Antibody Fv edits against a phage SinI-like DNA-binding domain

The target was the SinI-like DNA-binding domain from an uncultured Caudovirales phage.

Target sequence: MSEFKKLLTTSEIAEIIQMHPQCVRDQAKLGLLPAYKIGSHWRFKLEEVERKLQINALKATEKAFTTQIR

Starting Fv, numbered sequentially along each chain: VH: EVQLVQSGAEVKKPGESLRISCKGSGYTFSSYIIEWVRQMPGKGLEWMGDIELTDSEITYSPSFQGHVTISADKSISTAYLQWSSLKASDTAMYYCARDYEGLPGIKEYWGQGTLVTVSS VL: DIVMTQTPLSLPVTPGEPASISCKSSQSLFFSPLGKNYLTWYLQKPGQSPQLLIYWGSTRASGVPDRFSGSGSGTDFTLKISRVEAEDVGVYYCQNFSDDNHTFGQGTKLEIK

Structure prediction before any mutation:
Amino acid sequence: MSEFKKLLTTSEIAEIIQMHPQCVRDQAKLGLLPAYKIGSHWRFKLEEVERKLQINALKATEKAFTTQIR
Amino acid sequence: EVQLVQSGAEVKKPGESLRISCKGSGYTFSSYIIEWVRQMPGKGLEWMGDIELTDSEITYSPSFQGHVTISADKSISTAYLQWSSLKASDTAMYYCARDYEGLPGIKEYWGQGTLVTVSS
Amino acid sequence: DIVMTQTPLSLPVTPGEPASISCKSSQSLFFSPLGKNYLTWYLQKPGQSPQLLIYWGSTRASGVPDRFSGSGSGTDFTLKISRVEAEDVGVYYCQNFSDDNHTFGQGTKLEIK
């Protein structure tokens, strides 16, 4: 096992977050998901991906609340 | 216990097609990466490309893009390297390799090599 | 493409003596988000497939004797053999894997004098 805490493949992350693998790769390339390019392929730390998604969800909730108040 | 067993030596003529194979055993084939490396006679190693078997993503070296095809059949734990039209300059030893613990680029296990000879 | 340059290309060594092989890359191989250098070392013994010696620039692969060590970072890497044995004869290659083209050095042929 690598000294790194659990690195996940694109396929593993895609399954966990319910996103198509190509979308995961596209978002990694665009910097929209925290990701690590190792050789020719992407690897992910689950806790970093989950933190990013939590932040995105909070931003979406705040935006919806602001729109609703107006 | 991890083994990569490659198909036997090939003698071919220019213009012929060829597919060579690399069969993995002793591990979960579909969870790893298979990489291909060329060694021309008396020369060093050249990386050709790889396939991430978890999602079938393929990457080619620019020197080999469009000249070879990398593929796999997960149901028989086998990766392939294929030419549609061989050239004399394709004469070389070809190795397959498997990654170290899901880390792309680190080649822990190597096949025994497949010698391909292309001559008129 | 990242160019990997090995020196020397030929290295005759007396058994029991140390050996040192340099590998220089045209671009840094250090990936700061992981704190790792994307550099491997392989040995190809005569008539054999290559075998992994060192990864991440300095981490010894399983089963590799501790007389082999890797050091360096960024663009300058060194493989050292503290005491060369007859079984160490072969061609040593460094390889980068920091981009989509995993280039090898030219190889260093280690021979017994």
């Amino acid at each position: 096992m690598s000294e790194f805490k659990k690195l996940l493949t694109t396929s593993e992350i895609a399954e966990i977050i319910q996103m198509h693998p190509q979308c995961v790769r596209d978002q990694a390339k665009l910097g929209l998901l925290p990701a690590y390019k190792i050789g020719s392929h992407w690897r992910f730390k689950l806790e970093e991906v989950e933190r990013k998604l939590q932040i995105n969800a909070l931003k979406a909730t705040e935006k919806a609340f602001t729109t609703q108040i107006r | 216990e991890v083994q990569l067993v490659q198909s036997g030596a090939e003698v071919k003529k220019p213009g012929e097609s060829l597919r060579i194979s690399c069969k993995g055993s002793g591990y979960t084939f579909s969870s790893y990466i298979i990489e291909w490396v060329r060694q021309m006679p008396g020369k060093g190693l050249e990386w050709m490309g790889d396939i991430e078997l978890t999602d079938s993503e393929i990457t080619y070296s620019p020197s080999f893009q469009g000249h070879v095809t990398i593929s796999a059949d997960k149901s028989i734990s086998t990766a392939y390297l294929q030419w549609s039209s061989l050239k004399a300059s394709d004469t070389a030893m070809y190795y397959c390799a498997r990654d170290y613990e899901g880390l792309p680029g680190i080649k822990e296990y190597w096949g025994q090599g497949t010698l391909v000879t292309v001559s008129s | 493409d990242i160019v990997m340059t090995q020196t020397p290309l030929s290295l005759p060594v007396t058994p029991g003596e140390p050996a040192s092989i340099s590998c220089k890359s045209s671009q840094s191989l250090f990936f700061s988000p992981l704190g790792k250098n994307y550099l491997t070392w392989y040995l190809q013994k005569p008539g054999q497939s290559p075998q992994l010696l060192i990864y991440w620039g300095s981490t010894r692969a399983s089963g590799v004797p501790d007389r082999f060590s890797g050091s360096g970072s960024g663009t300058d890497f060194t493989l050292k053999i503290s005491r060369v044995e007859a079984e160490d004869v072969g061609v040593y290659y460094c390889q980068n894997f920091s981009d989509d083209n995993h280039t090898f050095g030219q190889g260093t042929k280690l021979e017994i004098k």

All structures and outcomes below were computed predictions, and none was tested experimentally.

Mutant 1. Heavy E101→Q + heavy P104→N + light L34→V was predicted to impair binding severely, so the starting design remained the reference. Heavy P104 in CDR-H3 had rested against target I38, H41 and R43. Asparagine hydrogen-bonded to target S40 but left I38 and R43, and light V34 and F97 also lost target I38. Poorer coverage of this hydrophobic side chain probably outweighed the new contacts, including heavy Q101 against target K5.

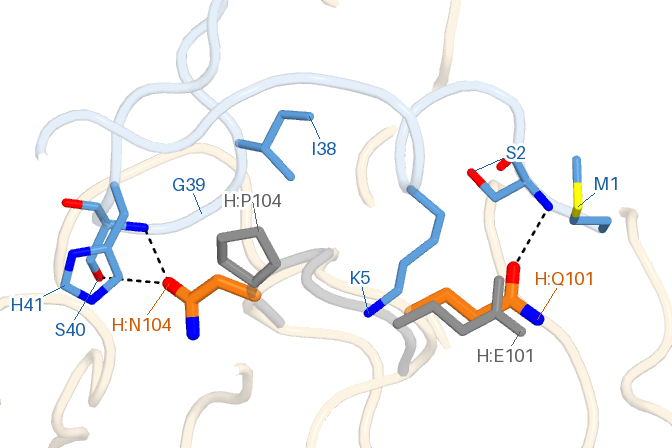
Heavy P104→N + heavy E101→Q are shown near target K5, I38, S40 and H41, with old side chains gray, new ones orange and target residues blue. Each close-up shows one of several predicted models, with close polar atoms joined by dashes; the description keeps to bonds found in a majority of the models.

Mutant 2. With heavy E101→G + heavy L103→F + light P33→A + light D100→N, predicted affinity decreased sharply. In the reference, light P33 lay against target Y36 and light D100 formed a salt bridge with target K37, while both heavy residues were peripheral. Losing that charge pair may have mattered, but the complex could not be modelled reliably.

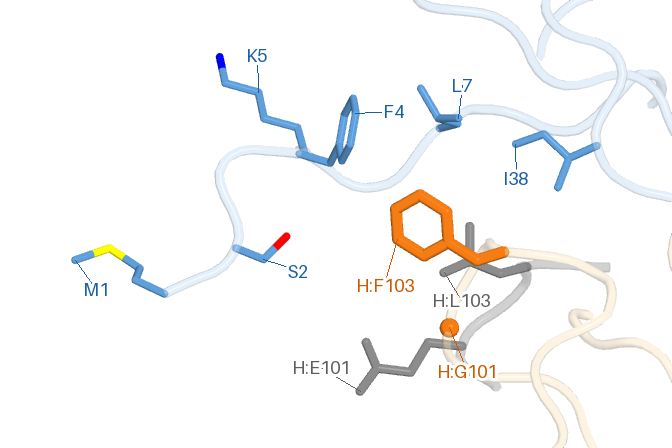
Heavy L103→F + heavy E101→G are shown near target S2, F4, L7 and I38.

Mutant 3. The predicted effect of heavy D50→E + heavy P104→A + light L34→D + light D100→G was strongly negative. No dependable pose emerged. The edits lengthened a hydrogen-bond partner of target H41, removed the acid facing target K37, and replaced nonpolar neighbours of target I38 with a smaller and a charged residue. Any of these could have contributed.

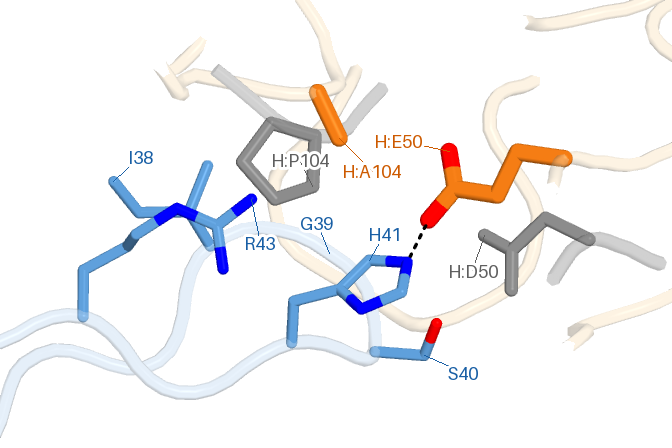
Heavy P104→A + heavy D50→E appear beside target I38, H41 and R43.

Mutant 4. Heavy T54→S + light Y38→F + light D99→N was predicted to improve binding and became the reference. In CDR-L1, light F38 kept its ring against target I38 but lacked the hydroxyl that had bonded to the target K37 backbone, suggesting that this bond was dispensable. Heavy S54 and light N99 only grazed the target, like their predecessors. The contacts did not explain the gain.

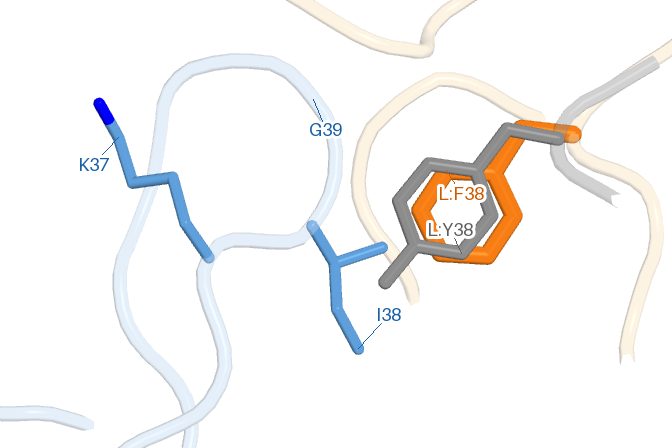
Light Y38→F is shown with target K37, I38 and G39.

Mutant 5. Heavy D55→S + heavy G102→I + light H102→Y was predicted to diminish binding. Heavy I102 added packing against target L7 and T9, and light Y102 added a hydrogen bond to the target S40 backbone. However, neutral serine could not keep the salt bridge from heavy D55 to target R25, a loss that may have outweighed those additions.

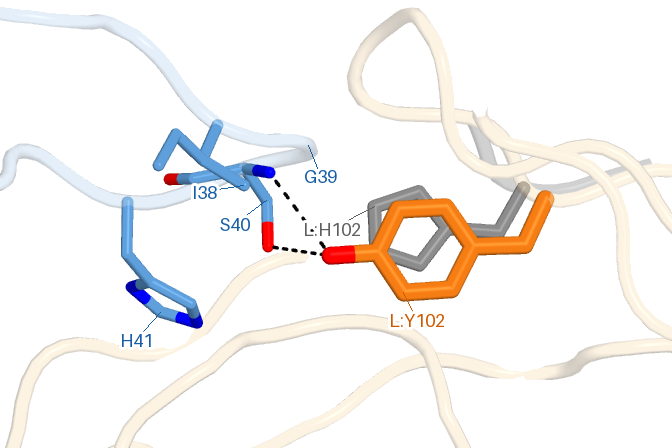
Light H102→Y is shown with target G39, S40 and H41.

Mutant 6. Predicted affinity decreased greatly for heavy I33→T + heavy D50→H + light F97→V. Heavy H50 still hydrogen-bonded to target H41, but neither edited heavy residue retained its packing against that ring. Light V97 gave up the phenylalanine's close fit to target I38 and G39 and its backbone hydrogen bond. The salt bridge to target R25 also disappeared, suggesting a widely loosened interface.

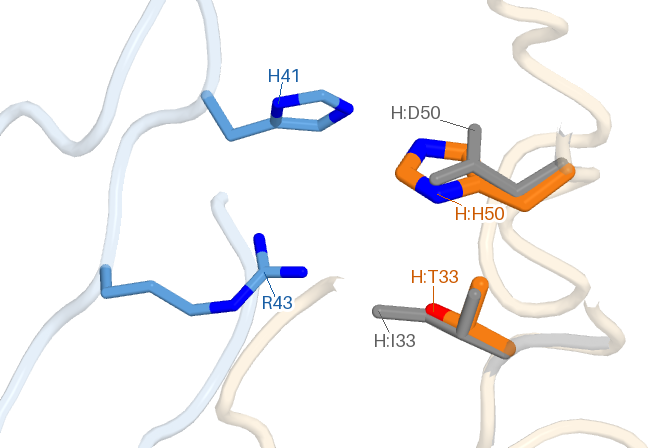
Heavy D50→H + heavy I33→T appear near target H41 and R43, with the old binder superimposed on the new pose.

Mutant 7. Heavy D50→E + heavy P104→E + light L34→Y + light F97→L had a large negative predicted effect. Heavy D50 had engaged target H41, and the other replaced residues had surrounded target I38. Adding charge and reshaping this nonpolar cluster plausibly spoiled the fit, although the new contacts were too uncertain to interpret.

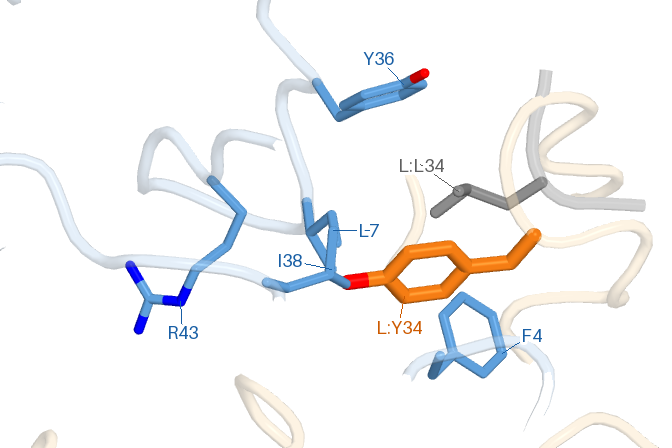
Light L34→Y appears near target F4, Y36 and I38, with the mutant superimposed on the reference pose.

Mutant 8. Heavy Y32→S + heavy E57→Y + heavy Y100→I + heavy G102→N was predicted to boost binding and was carried forward as the reference. In CDR-H2, heavy Y57 lay against target R25, a pairing that suits an aromatic ring, but dropped the glutamate's contacts with target H41. Heavy E52 and D50 gained hydrogen bonds to target H41 and S40, respectively. Heavy N102 lost the backbone bond to target R43, and heavy positions 32 and 100 made no stable contact before or after. The rearranged polar network may have helped, but no edit was isolated.

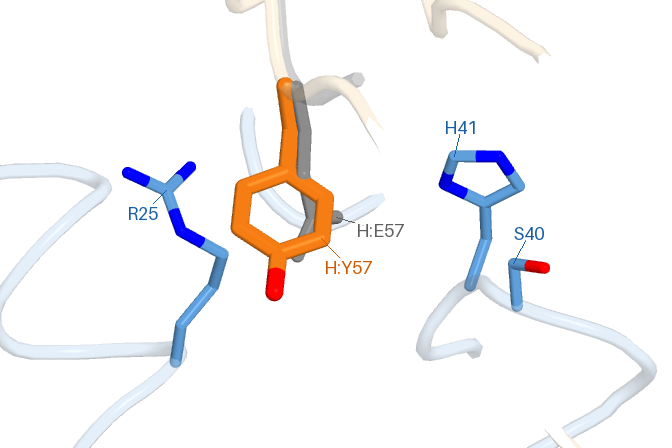
Heavy E57→Y is shown with target R25, S40 and H41.

Mutant 9. Heavy K107→M + light F31→D + light S98→I left predicted affinity essentially unchanged, and the reference was kept. Light D31 lost the aromatic packing against target Y36, while the other edited positions had no persistent contact. Either that packing mattered little, or gains elsewhere compensated, including a hydrogen bond from heavy N102 to the target F4 backbone.

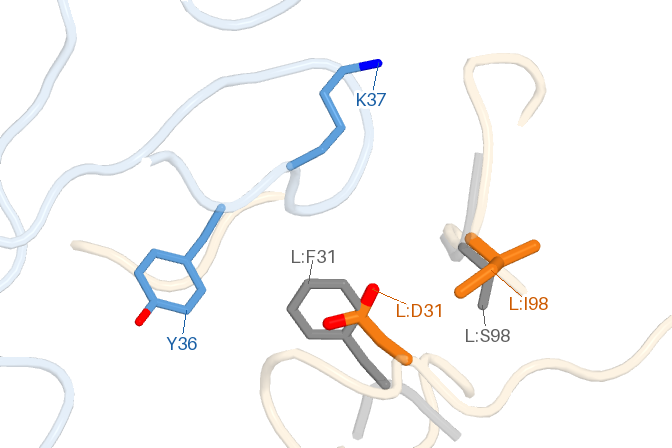
Light F31→D + light S98→I appear near target Y36 and K37.

Mutant 10. The predicted effect of heavy N102→G + heavy K107→M + heavy E108→D was roughly neutral, and the edits were not retained. Glycine, like asparagine, only brushed target F4, and heavy positions 107 and 108 still lacked steady contacts. This suggested that heavy N102 was not essential to the gain in mutant 8.

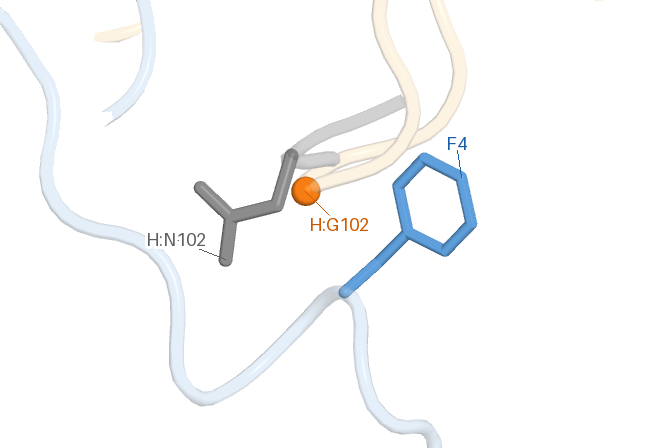
Heavy N102→G is shown beside target F4.

Mutant 11. Heavy D55→N + heavy T59→N + light F31→I + light L34→S was predicted to diminish binding substantially. The replaced residues had supplied the charge opposite target R25 and packing against target S40, Y36, F4 and I38. Reduced electrostatic and hydrophobic contact was a plausible cause, but no trustworthy pose was available to confirm it.

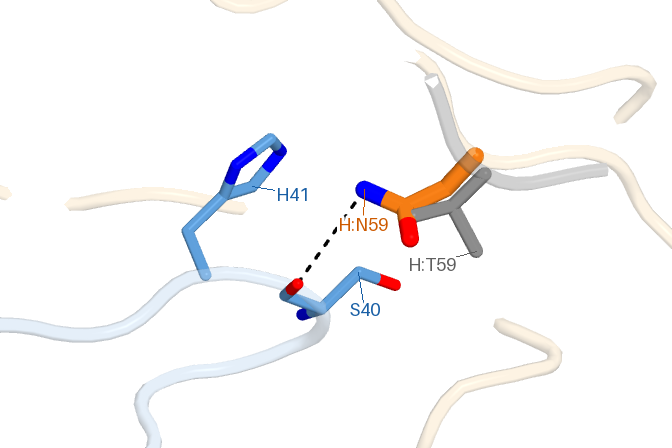
Heavy T59→N is shown with target S40 and H41.

Mutant 12. For heavy D50→S + heavy D55→N + light F38→Y + light D100→V, predicted affinity decreased steeply. The Fv could not be placed with confidence. Tyrosine at light position 38 had fitted the starting interface, so the likelier cause was removal of the aspartates serving target S40, H41, R25 and K37.

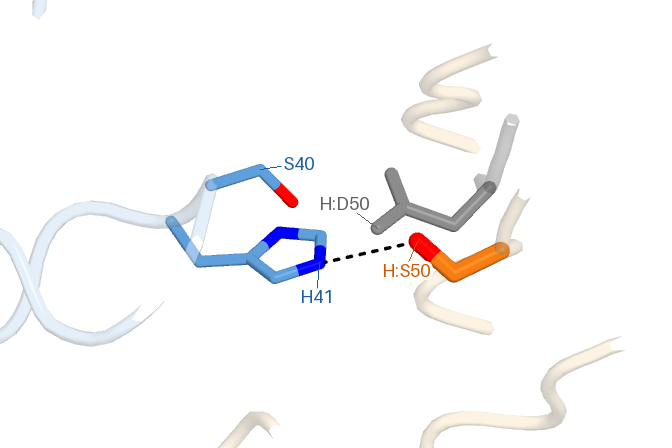
Heavy D50→S is shown with target S40 and H41.

Mutant 13. Heavy D50→P + heavy D55→E + heavy Y57→S was predicted to impair binding greatly. Proline still touched target H41 but could not reproduce the aspartate's hydrogen bonds. Heavy E55 turned from target R25 toward T9, T10 and S11, and heavy S57 also lost R25. Keeping the negative charge was thus not enough to preserve the salt bridge in this mutant.

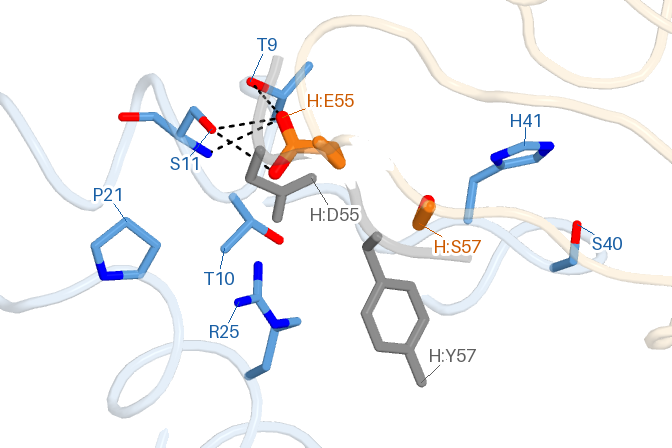
Heavy D55→E + heavy Y57→S appear near target T9, T10, S11 and R25.

Mutant 14. Heavy I51→V + heavy S54→L + heavy Y57→D + light L34→R had a strongly negative predicted effect. Heavy D57 gained a salt bridge to target R25 and a hydrogen bond to target H41, heavy L54 met target S11, and heavy V51 stayed marginal. However, light R34 lost the leucine's packing against target F4 and I38, and heavy E52 lost its bond to target H41. These losses probably dominated.

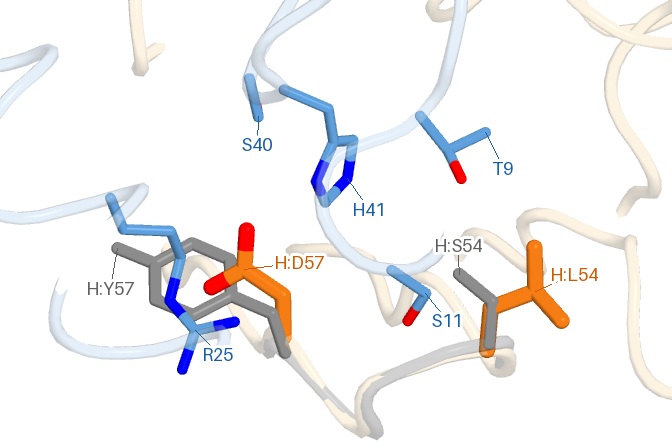
Heavy Y57→D + heavy S54→L appear near target S11, R25 and H41.

Mutant 15. With heavy S54→L + heavy L103→R + light L34→K, predicted affinity decreased. Heavy L54 reached target T9, S11 and E12, and heavy R103 kept target F4 while bonding to target S2. Light K34 contacted target E3, F4 and Y36, but left I38 and approached target K45. Lost hydrophobic contact and repulsion between the lysines may have overridden the added contacts.

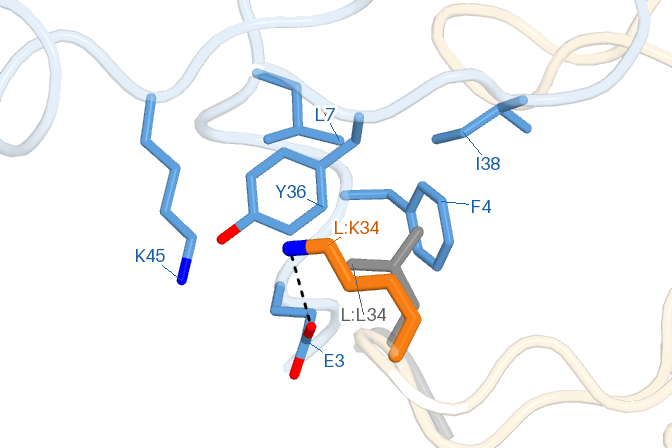
Light L34→K is shown with target E3, F4, Y36, I38 and K45.

Mutant 16. Heavy S54→G + heavy T59→L + heavy P104→Y + light F31→Y was predicted to diminish binding sharply. Heavy G54 remained peripheral, heavy L59 kept target S40, and light Y31 added a bond to the target K37 backbone. Heavy Y104 retained target I38 but exchanged R43 for G39 and H41. Its bulk may have displaced its neighbours, since heavy I33 left target H41, heavy D50 lost its bond to target S40, and light F97 no longer packed against target G39.

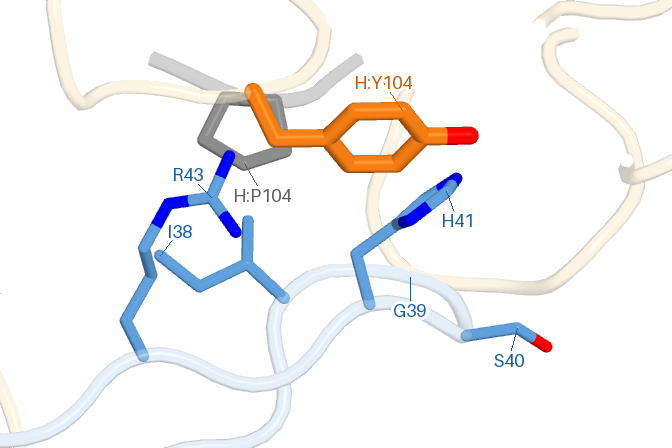
Heavy P104→Y is shown with target I38, G39, H41 and R43.

Mutant 8 was the best design overall, carrying heavy Y32→S + T54→S + E57→Y + Y100→I + G102→N and light Y38→F + D99→N. It was predicted to bind better than the starting Fv, with moderate confidence in the modelled interface.

Final sequence: VH: EVQLVQSGAEVKKPGESLRISCKGSGYTFSSSIIEWVRQMPGKGLEWMGDIELSDSYITYSPSFQGHVTISADKSISTAYLQWSSLKASDTAMYYCARDIENLPGIKEYWGQGTLVTVSS VL: DIVMTQTPLSLPVTPGEPASISCKSSQSLFFSPLGKNFLTWYLQKPGQSPQLLIYWGSTRASGVPDRFSGSGSGTDFTLKISRVEAEDVGVYYCQNFSNDNHTFGQGTKLEIK

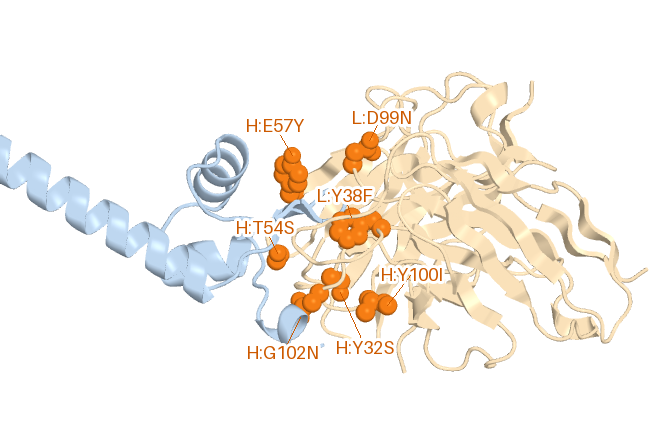
The final complex is shown with the target pale blue, the binder pale orange and side chains that differ from the start as orange spheres.

Because edits always came in groups, preferences at single positions remained inferences. The predictions favored nonpolar coverage of target F4, Y36, I38 and G39, supplied by compact heavy P104 and light P33, aliphatic heavy L103 and light L34, and aromatic light F38, W56 and F97. They also favored precisely placed acids: heavy D50 at target S40 and H41, heavy E52 at target H41 and R43, heavy D55 at target R25, and light D100 at target K37. Heavy I33, heavy Y57 and light H102 supported this network at target H41, R25 and S40, respectively. Every mutant that replaced heavy D50, D55 or P104, or light L34, F97 or D100, had lower predicted affinity. The predictions therefore argued against removing or lengthening these aspartates, placing charge beside target I38, or trading central contacts for extra ones at the rim.